The target is a DUF3617 family protein from Sedimenticola, and the sequence used may be one domain of it. The site is a largely hydrophobic, methionine-rich surface of strands with adjoining loops and a helix, and the binder is a 118-residue nanobody.

Target sequence: MLYHLTLTTILLLLSVASHAEGIKLTPGKWQIEVTSSMSMMPQPIIKKLEECITADQLSPAELMKDTGSCKVSDINSSGNKLSWKMICKHHGGEMAGSGQFTSQGSQMNGQMEMAMDLSGQKLTILNKWSGKRMGPCN

Starting nanobody: EVQLVESGGGLVQPGGSLRLSCTASGMDQPQHNHGWYRQAPGNQRELAATIVAVTMYTYADSVKGRFTISRDKNTVYLQMNSLKPEDTAVYYCHLPDFVYMFIVEIYWGQGTQVTVSS

Structure prediction before any mutation:
Amino acid sequence: MLYHLTLTTILLLLSVASHAEGIKLTPGKWQIEVTSSMSMMPQPIIKKLEECITADQLSPAELMKDTGSCKVSDINSSGNKLSWKMICKHHGGEMAGSGQFTSQGSQMNGQMEMAMDLSGQKLTILNKWSGKRMGPCN
Amino acid sequence: EVQLVESGGGLVQPGGSLRLSCTASGMDQPQHNHGWYRQAPGNQRELAATIVAVTMYTYADSVKGRFTISRDKNTVYLQMNSLKPEDTAVYYCHLPDFVYMFIVEIYWGQGTQVTVSS
Repeated sequence: MLYHLTLTTILLLLSVASHAEGIKLTPGKWQIEVTSSMSMMPQPIIKKLEECITADQLSPAELMKDTGSCKVSDINSSGNKLSWKMICKHHGGEMAGSGQFTSQGSQMNGQMEMAMDLSGQKLTILNKWSGKRMGPCN
Repeated sequence: EVQLVESGGGLVQPGGSLRLSCTASGMDQPQHNHGWYRQAPGNQRELAATIVAVTMYTYADSVKGRFTISRDKNTVYLQMNSLKPEDTAVYYCHLPDFVYMFIVEIYWGQGTQVTVSS
């Protein structure tokens, strides 16, 4: 009985650890600014957006949903920091890169750096973002 | 699926004009960043013109004063005047887009050939 209970507890902890690979933030309405720099563009792209985040934790997989076929690996979580590596399939080929995410509950910062080969020419993309919680979702 | 369709290329004599068009389909929202790039045989793809954040225009030094990039909703144009043989290339429409909060996807058209020769 104790051995079965300890084994079940270990399996449950492993499952929670997989979900705990996310980063904590406060649910609510967030204002987010993303700056994307690309090796073939002379100017960065800047986008400001508002997002209702209902989860109190975000994993690298959740940060990249709806981006096509991305596979995340080498996930490291330590305190308020999260890092990972990724490979994404794209119409122009595969993009490989890494990401970092830092959160202090109601503030967030992060970046992703990716590279791909475009007909023998290396294309690099650096995405940086910062976010601040503005209040509850409406 | 997002698709970019270029048109307007062709054969033109030096000093002539062409107007390239690129129409995006399969997009859910208007896009604010567009570009035209070109690739001559044996060369790498290089910038010709971009619009960033609707209002920031950039031109390669080799085309300034001769090329004008513009947009109308989901269509971007490249007006090319005073064409030179050095402008001979395949011209590609370029559309960086945010597909989720932090991800930029890059879309390219299949290209349209511009040939400037006597």

Nothing here is measured: every structure and outcome is a computed prediction. Numbering is sequential along each chain and follows no antibody scheme. Each design mutates the reference, the best design so far, and is compared with it.

## Design 1

Q: Binder Asn33, in CDR1, rests against target Ile45, while Thr58, in CDR2, touches target Pro42 and hydrogen-bonds to Gln43. What follows from Asn33 to Tyr with Thr58 to Ala?

A: The design ranks lower and cannot be placed reliably on the target. Tyrosine may crowd Ile45, and alanine lacks a hydrogen-bonding hydroxyl, so either could be responsible.

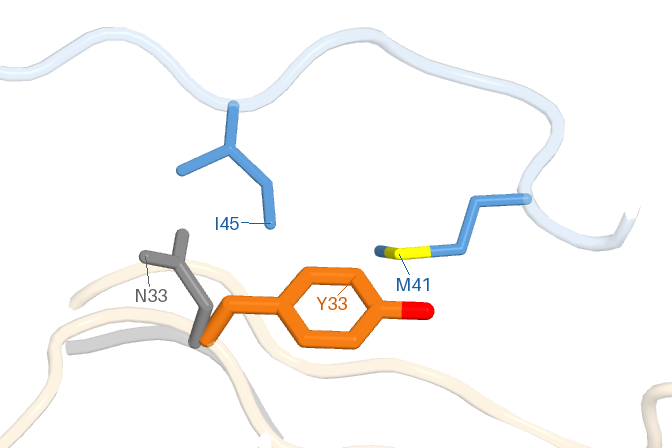
Asn33 to Tyr is overlaid on the earlier pose, with the old side chain gray, the new one orange, and target Met41 and Ile45 blue. These views use one predicted model apiece and draw its polar contacts as dashes; a bond that most other predictions lack is treated as absent in the text.

## Design 2

Q: Binder Phe98, in CDR3, lies across target Val34, Ile45 and Lys47. How does Phe98 to Gly fare with Thr58 to Ile, beside target Pro42 and Gln43?

A: The predicted effect is negative, and no dependable pose emerges. Glycine removes the ring and loosens the backbone, while isoleucine gives up a hydroxyl. Both are plausible costs.

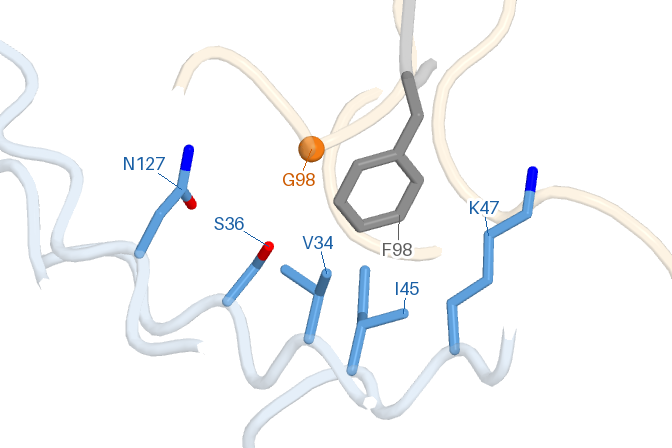
Phe98 to Gly is shown with target Val34, Ile45 and Lys47.

## Design 3

Q: Phe98 to Tyr changes the ring facing target Val34, Ile45 and Lys47, and Thr50 to Ser trims a CDR2 residue that grazes target Pro42. What is the result?

A: The pair underperforms in silico, and its placement is uncertain. The added hydroxyl may be costly to bury among nonpolar groups, though the serine could also matter.

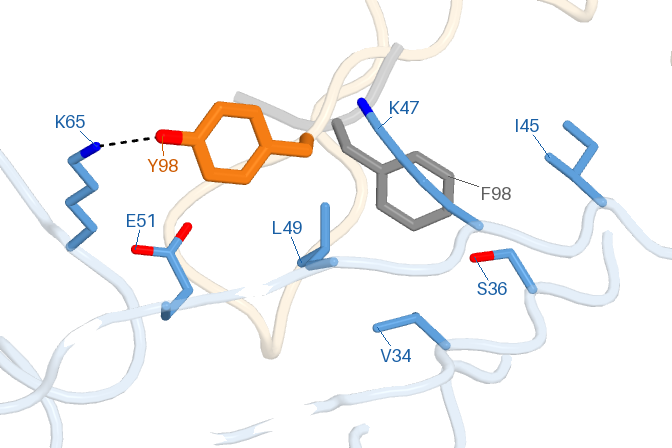
Phe98 to Tyr appears beside target Val34, Ser36, Ile45 and Lys47.

## Design 4

Q: Binder Glu105, in CDR3, leans on target His90. What does Glu105 to Leu do?

A: It ranks about level, so the starting nanobody remains the reference. Leucine finds no steady partner, and binder Tyr100 loses contact with target Lys65. The negative charge at 105 therefore seems dispensable, but hydrophobicity alone brings no gain.

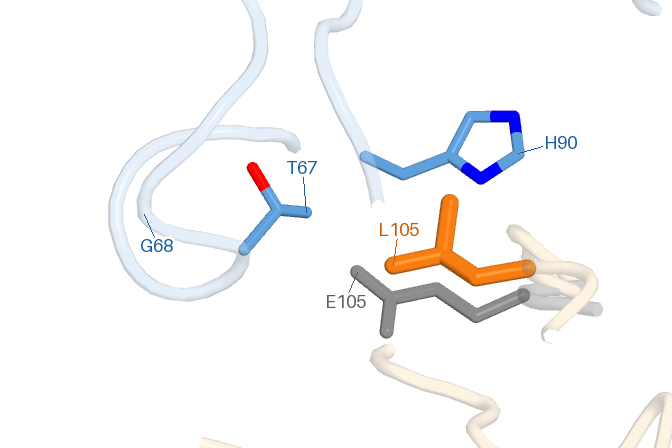
Glu105 to Leu is drawn with target Thr67, Gly68 and His90.

## Design 5

Q: Binder Ile103, in CDR3, contacts target Met64, Thr67 and Met112, while His32, in CDR1, has no steady target contact. How do His32 to Leu and Ile103 to Met compare with the reference?

A: The design ranks higher and becomes the reference, carrying both mutations forward. Met103 now meets target Met114. Binder Phe98 gains target Ile46, and binder Tyr100 gains target Met64. A flexible, unbranched chain may settle more easily among the target's methionines, although Leu32, still without a steady contact, could help indirectly.

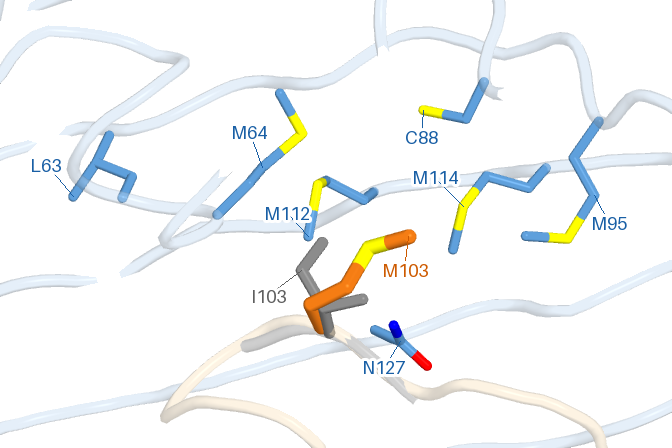
Ile103 to Met is shown among target Met64, Met95, Met112 and Met114.

## Design 6

Q: Binder Val52, in CDR2, touches target Gln43, and Phe98 now covers target Val34, Ser36, Ile45, Ile46 and Lys47. What comes of Val52 to Tyr with Phe98 to Leu?

A: The result is far inferior by the score, with no trustworthy pose. Leucine may cover the strands less well than a flat ring, or tyrosine may be too bulky at 52.

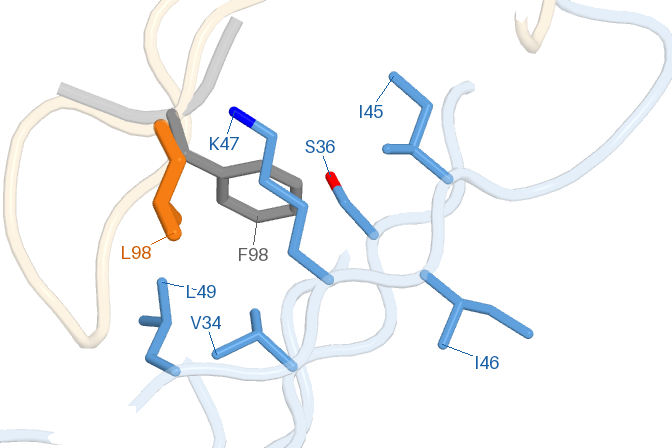
Phe98 to Leu appears with target Val34, Ser36, Ile45, Ile46 and Lys47.

## Design 7

Q: Binder Asn33 still sits against target Ile45. What is the effect of Asn33 to Asp alone?

A: It is predicted to destabilize the complex greatly, and the binder's position becomes uncertain. The two side chains are nearly the same shape, so the likely cause is a charge placed beside a hydrophobic residue, or the loss of the amide's hydrogen-bond donor.

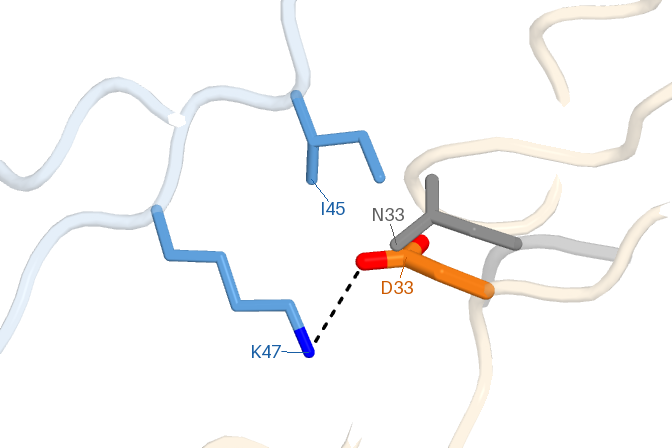
Asn33 to Asp is drawn beside target Ile45 and Lys47.

## Design 8

Q: Binder Pro96, in CDR3, nestles against target Met38, Met41 and Ile45, sharing the last with binder Asn33. How does Asn33 to Ala with Pro96 to Phe rank?

A: It ranks far lower, and no reliable arrangement is found. Losing proline may relax a useful bend in the loop, and alanine removes the amide at 33. Their effects cannot be separated here.

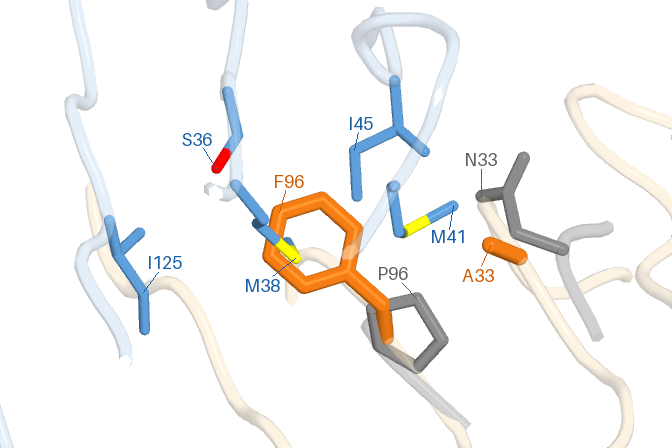
Pro96 to Phe and Asn33 to Ala are overlaid on the earlier pose near target Met38, Met41 and Ile45.

## Design 9

Q: Binder Ile106, late in CDR3, presses against target Met38 and Ile125. What happens with Ile106 to Ser?

A: The predicted effect is strongly negative, leaving the pose unresolved. Small, polar serine probably cannot cover these two hydrophobic strand residues. As the only mutation, it points to a need for nonpolar bulk here.

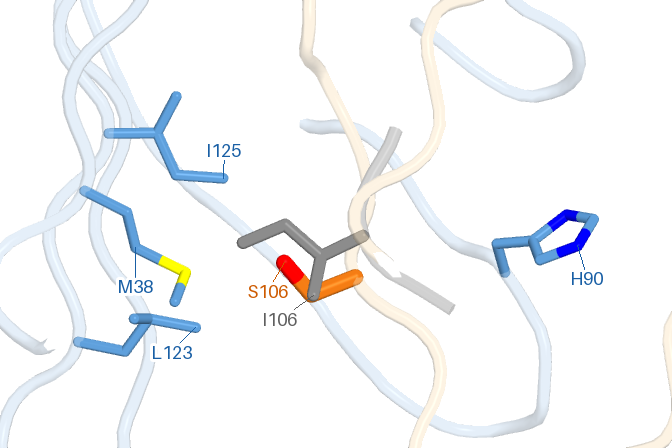
Ile106 to Ser is shown with target Met38, His90, Leu123 and Ile125.

## Design 10

Q: Binder Met101, in CDR3, reaches target Ile32, Leu49 and Glu51, and Val52 touches target Gln43. What do Val52 to Tyr and Met101 to Pro produce?

A: The design underperforms by a wide margin in silico and has no dependable placement. Proline may distort CDR3, but Tyr52 also appears in Design 6 and could account for the drop.

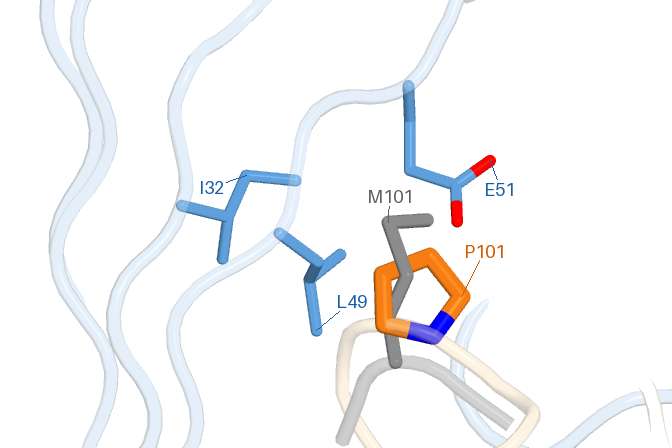
Met101 to Pro appears beside target Ile32, Leu49 and Glu51.

## Design 11

Q: Asn33 to Met alters the contact with target Ile45, and Met101 to His alters those with target Ile32, Leu49 and Glu51. How does the pair fare?

A: By the score it is far inferior, and its contacts cannot be read with confidence. Histidine may fit poorly, but every replacement of Asn33 accompanies a decline, suggesting that its small, neutral amide matters.

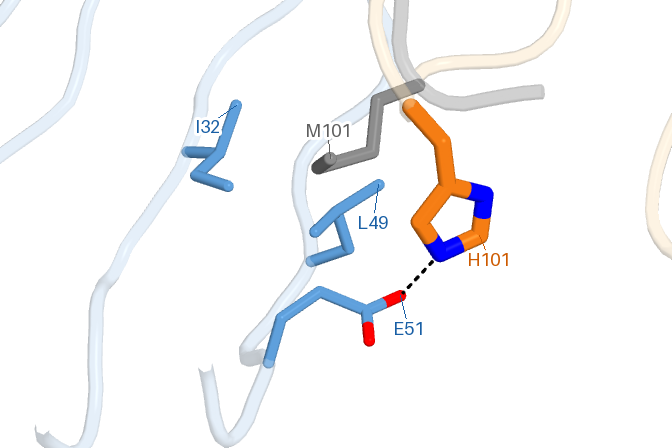
Met101 to His is drawn with target Ile32, Leu49 and Glu51.

## Design 12

Q: Binder Pro96 touches target Met38, Met41 and Ile45, while Phe98 spans the neighboring patch around target Val34 and Lys47. What follows from Pro96 to Ala with Phe98 to Leu?

A: The mutations are predicted to destabilize the complex severely, and no clear pose results. Both residues remain nonpolar, so shape or rigidity probably matters at one or both positions.

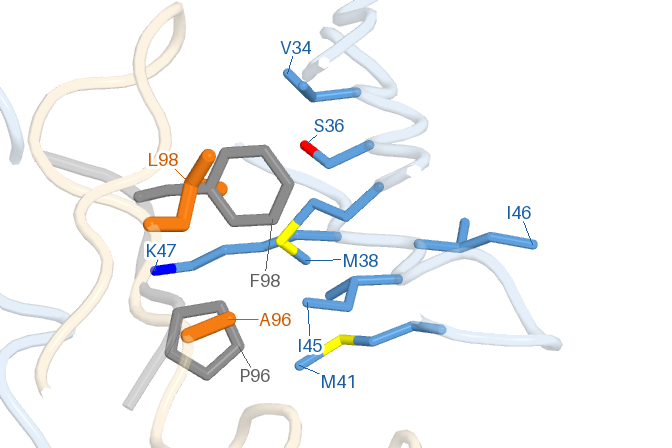
Pro96 to Ala and Phe98 to Leu are shown with target Val34, Met38, Met41, Ile45 and Lys47.

## Design 13

Q: Binder Tyr100, in CDR3, lies along target Leu63, Met64 and Lys65. What does Tyr100 to Thr do together with Pro96 to Phe, at target Met38, Met41 and Ile45?

A: The design ranks lower. Phe96 keeps only Ile45, and Thr100 just brushes target Leu63, Asp66 and Thr67. Binder Met103 gains target Thr67, but binder Arg45, Val52 and His94 lose target Met40, Gln43 and Met41, respectively. The large ring at 96 may push that target loop away.

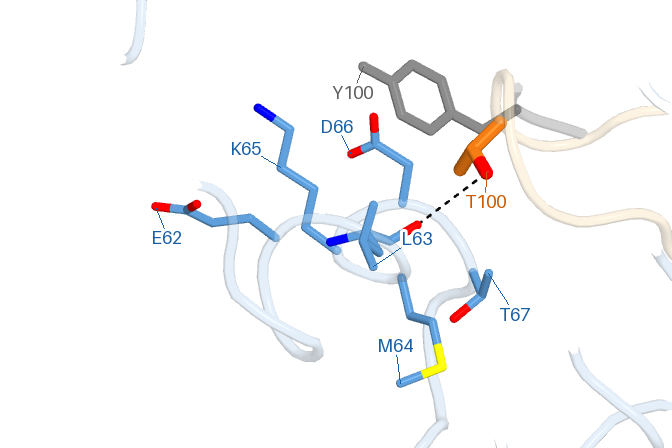
Tyr100 to Thr appears with target Leu63, Met64, Lys65, Asp66 and Thr67.

## Design 14

Q: In the reference, binder Glu105 hydrogen-bonds to target His90, and Tyr100 contacts target Leu63, Met64 and Lys65. How does Tyr100 to Thr with Glu105 to Met perform?

A: It outperforms the reference in silico, and both mutations are kept. Thr100 hydrogen-bonds to the Leu63 backbone and touches Met64, while Met105 lies against His90. Binder Val99 gains target Thr67, and binder Val104 gains target Ser36 and a backbone hydrogen bond to Asn127. Binder Val52 loses target Gln43, and Phe98 loses target Ser36 and Ile46.

CDR3 appears to reseat itself, though neither mutation can take sole credit. The presence of Thr100 here suggests that Phe96 is the liability in Design 13.

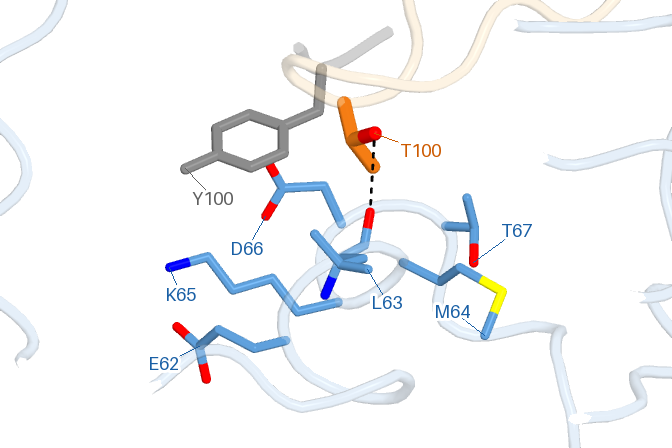
Tyr100 to Thr is drawn beside target Leu63, Met64, Lys65 and Thr67.

## Design 15

Q: Binder Met101 now touches target Leu49 and Glu51. What is the effect of Met101 to Lys?

A: The predicted effect is positive, and this design becomes the reference. Lys101 lies against Glu51 and forms a salt bridge with it, while binder Thr100 gains target Thr67. Lysine keeps a long, flexible chain and adds a complementary charge, which likely outweighs the lost Leu49 contact.

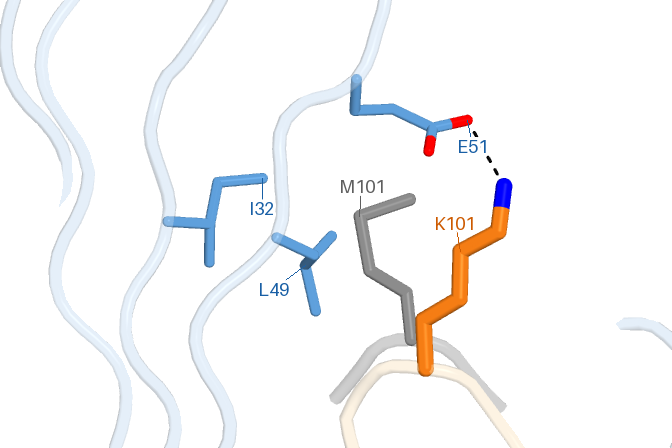
Met101 to Lys is shown with target Ile32, Leu49 and Glu51.

## Design 16

Q: Binder Thr58 touches target Pro42 and hydrogen-bonds to Gln43. Binder Val104 contacts target Ser36 and Met38, with a backbone hydrogen bond to Asn127. What comes of Thr58 to Glu with Val104 to Thr?

A: The design ranks far lower, and neither mutation is kept. Glu58 retains both contacts, and Thr104 keeps its packing while hydrogen-bonding to Ser36 and Asn127. Binder Met103 gains target Thr67, and binder Met105 loses target Met95. These contacts do not explain so large a drop, though burying polar groups may cost more than their hydrogen bonds repay.

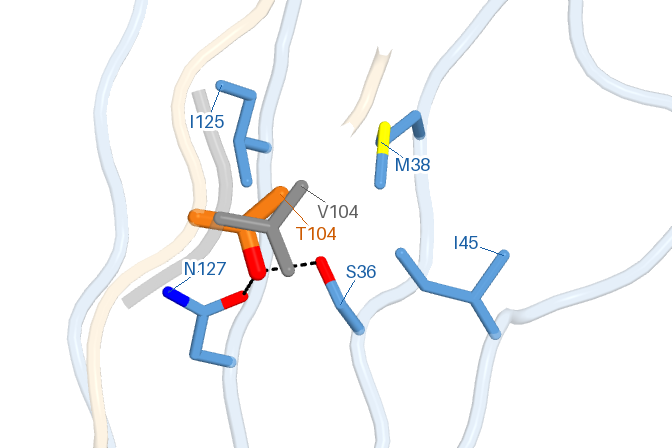
Val104 to Thr appears with target Ser36, Met38 and Asn127.

## The resulting nanobody

Design 15 is the best overall and ranks far higher than the start, with a moderately confident predicted interface. It carries His32 to Leu, Tyr100 to Thr, Met101 to Lys, Ile103 to Met and Glu105 to Met.

Final sequence: EVQLVESGGGLVQPGGSLRLSCTASGMDQPQLNHGWYRQAPGNQRELAATIVAVTMYTYADSVKGRFTISRDKNTVYLQMNSLKPEDTAVYYCHLPDFVTKFMVMIYWGQGTQVTVSS

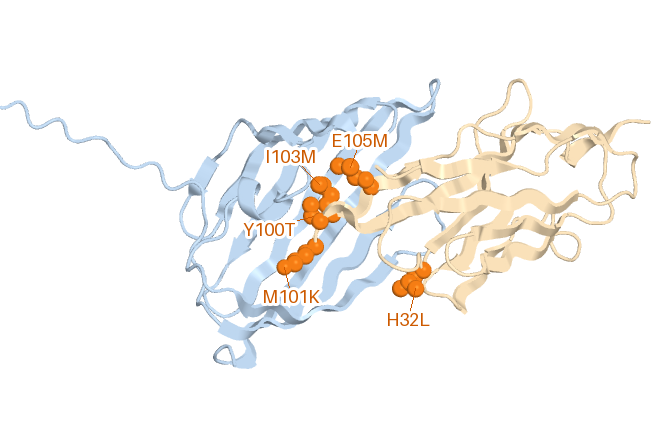
The final complex shows the target in pale blue and the binder in pale orange, with side chains changed from the start as orange spheres.

## What the predictions favor

The predictions favor a largely hydrophobic CDR3 spread across the target's strands. Binder Pro96 and Phe98 supply a compact ring and a flat aromatic face around target Ile45, and Val104 and Ile106 supply branched nonpolar chains at target Met38. Flexible methionines appear to suit binder position 103, finally against target Met64 and Met112, and position 105, against target Cys88, His90 and Met95, though each arrives with a second mutation.

Binder Phe102 meets target Ile32, Leu63 and Trp129, and framework Tyr37, Arg45 and Trp108 gather around target Met40. These contribute to the modelled interface, but no mutation tests them.

Polar residues are favored at particular spots: a positive charge at 101 for target Glu51, a neutral amide at 33, and, less certainly, threonines at 58 and 100. The clearest things to avoid, each shown by a single mutation, are an acid at 33 and a small polar residue at 106. Paired mutations also argue against replacing Pro96 or Phe98, placing tyrosine at 52, or combining a charge at 58 with a hydroxyl at 104, even when the model shows additional hydrogen bonding.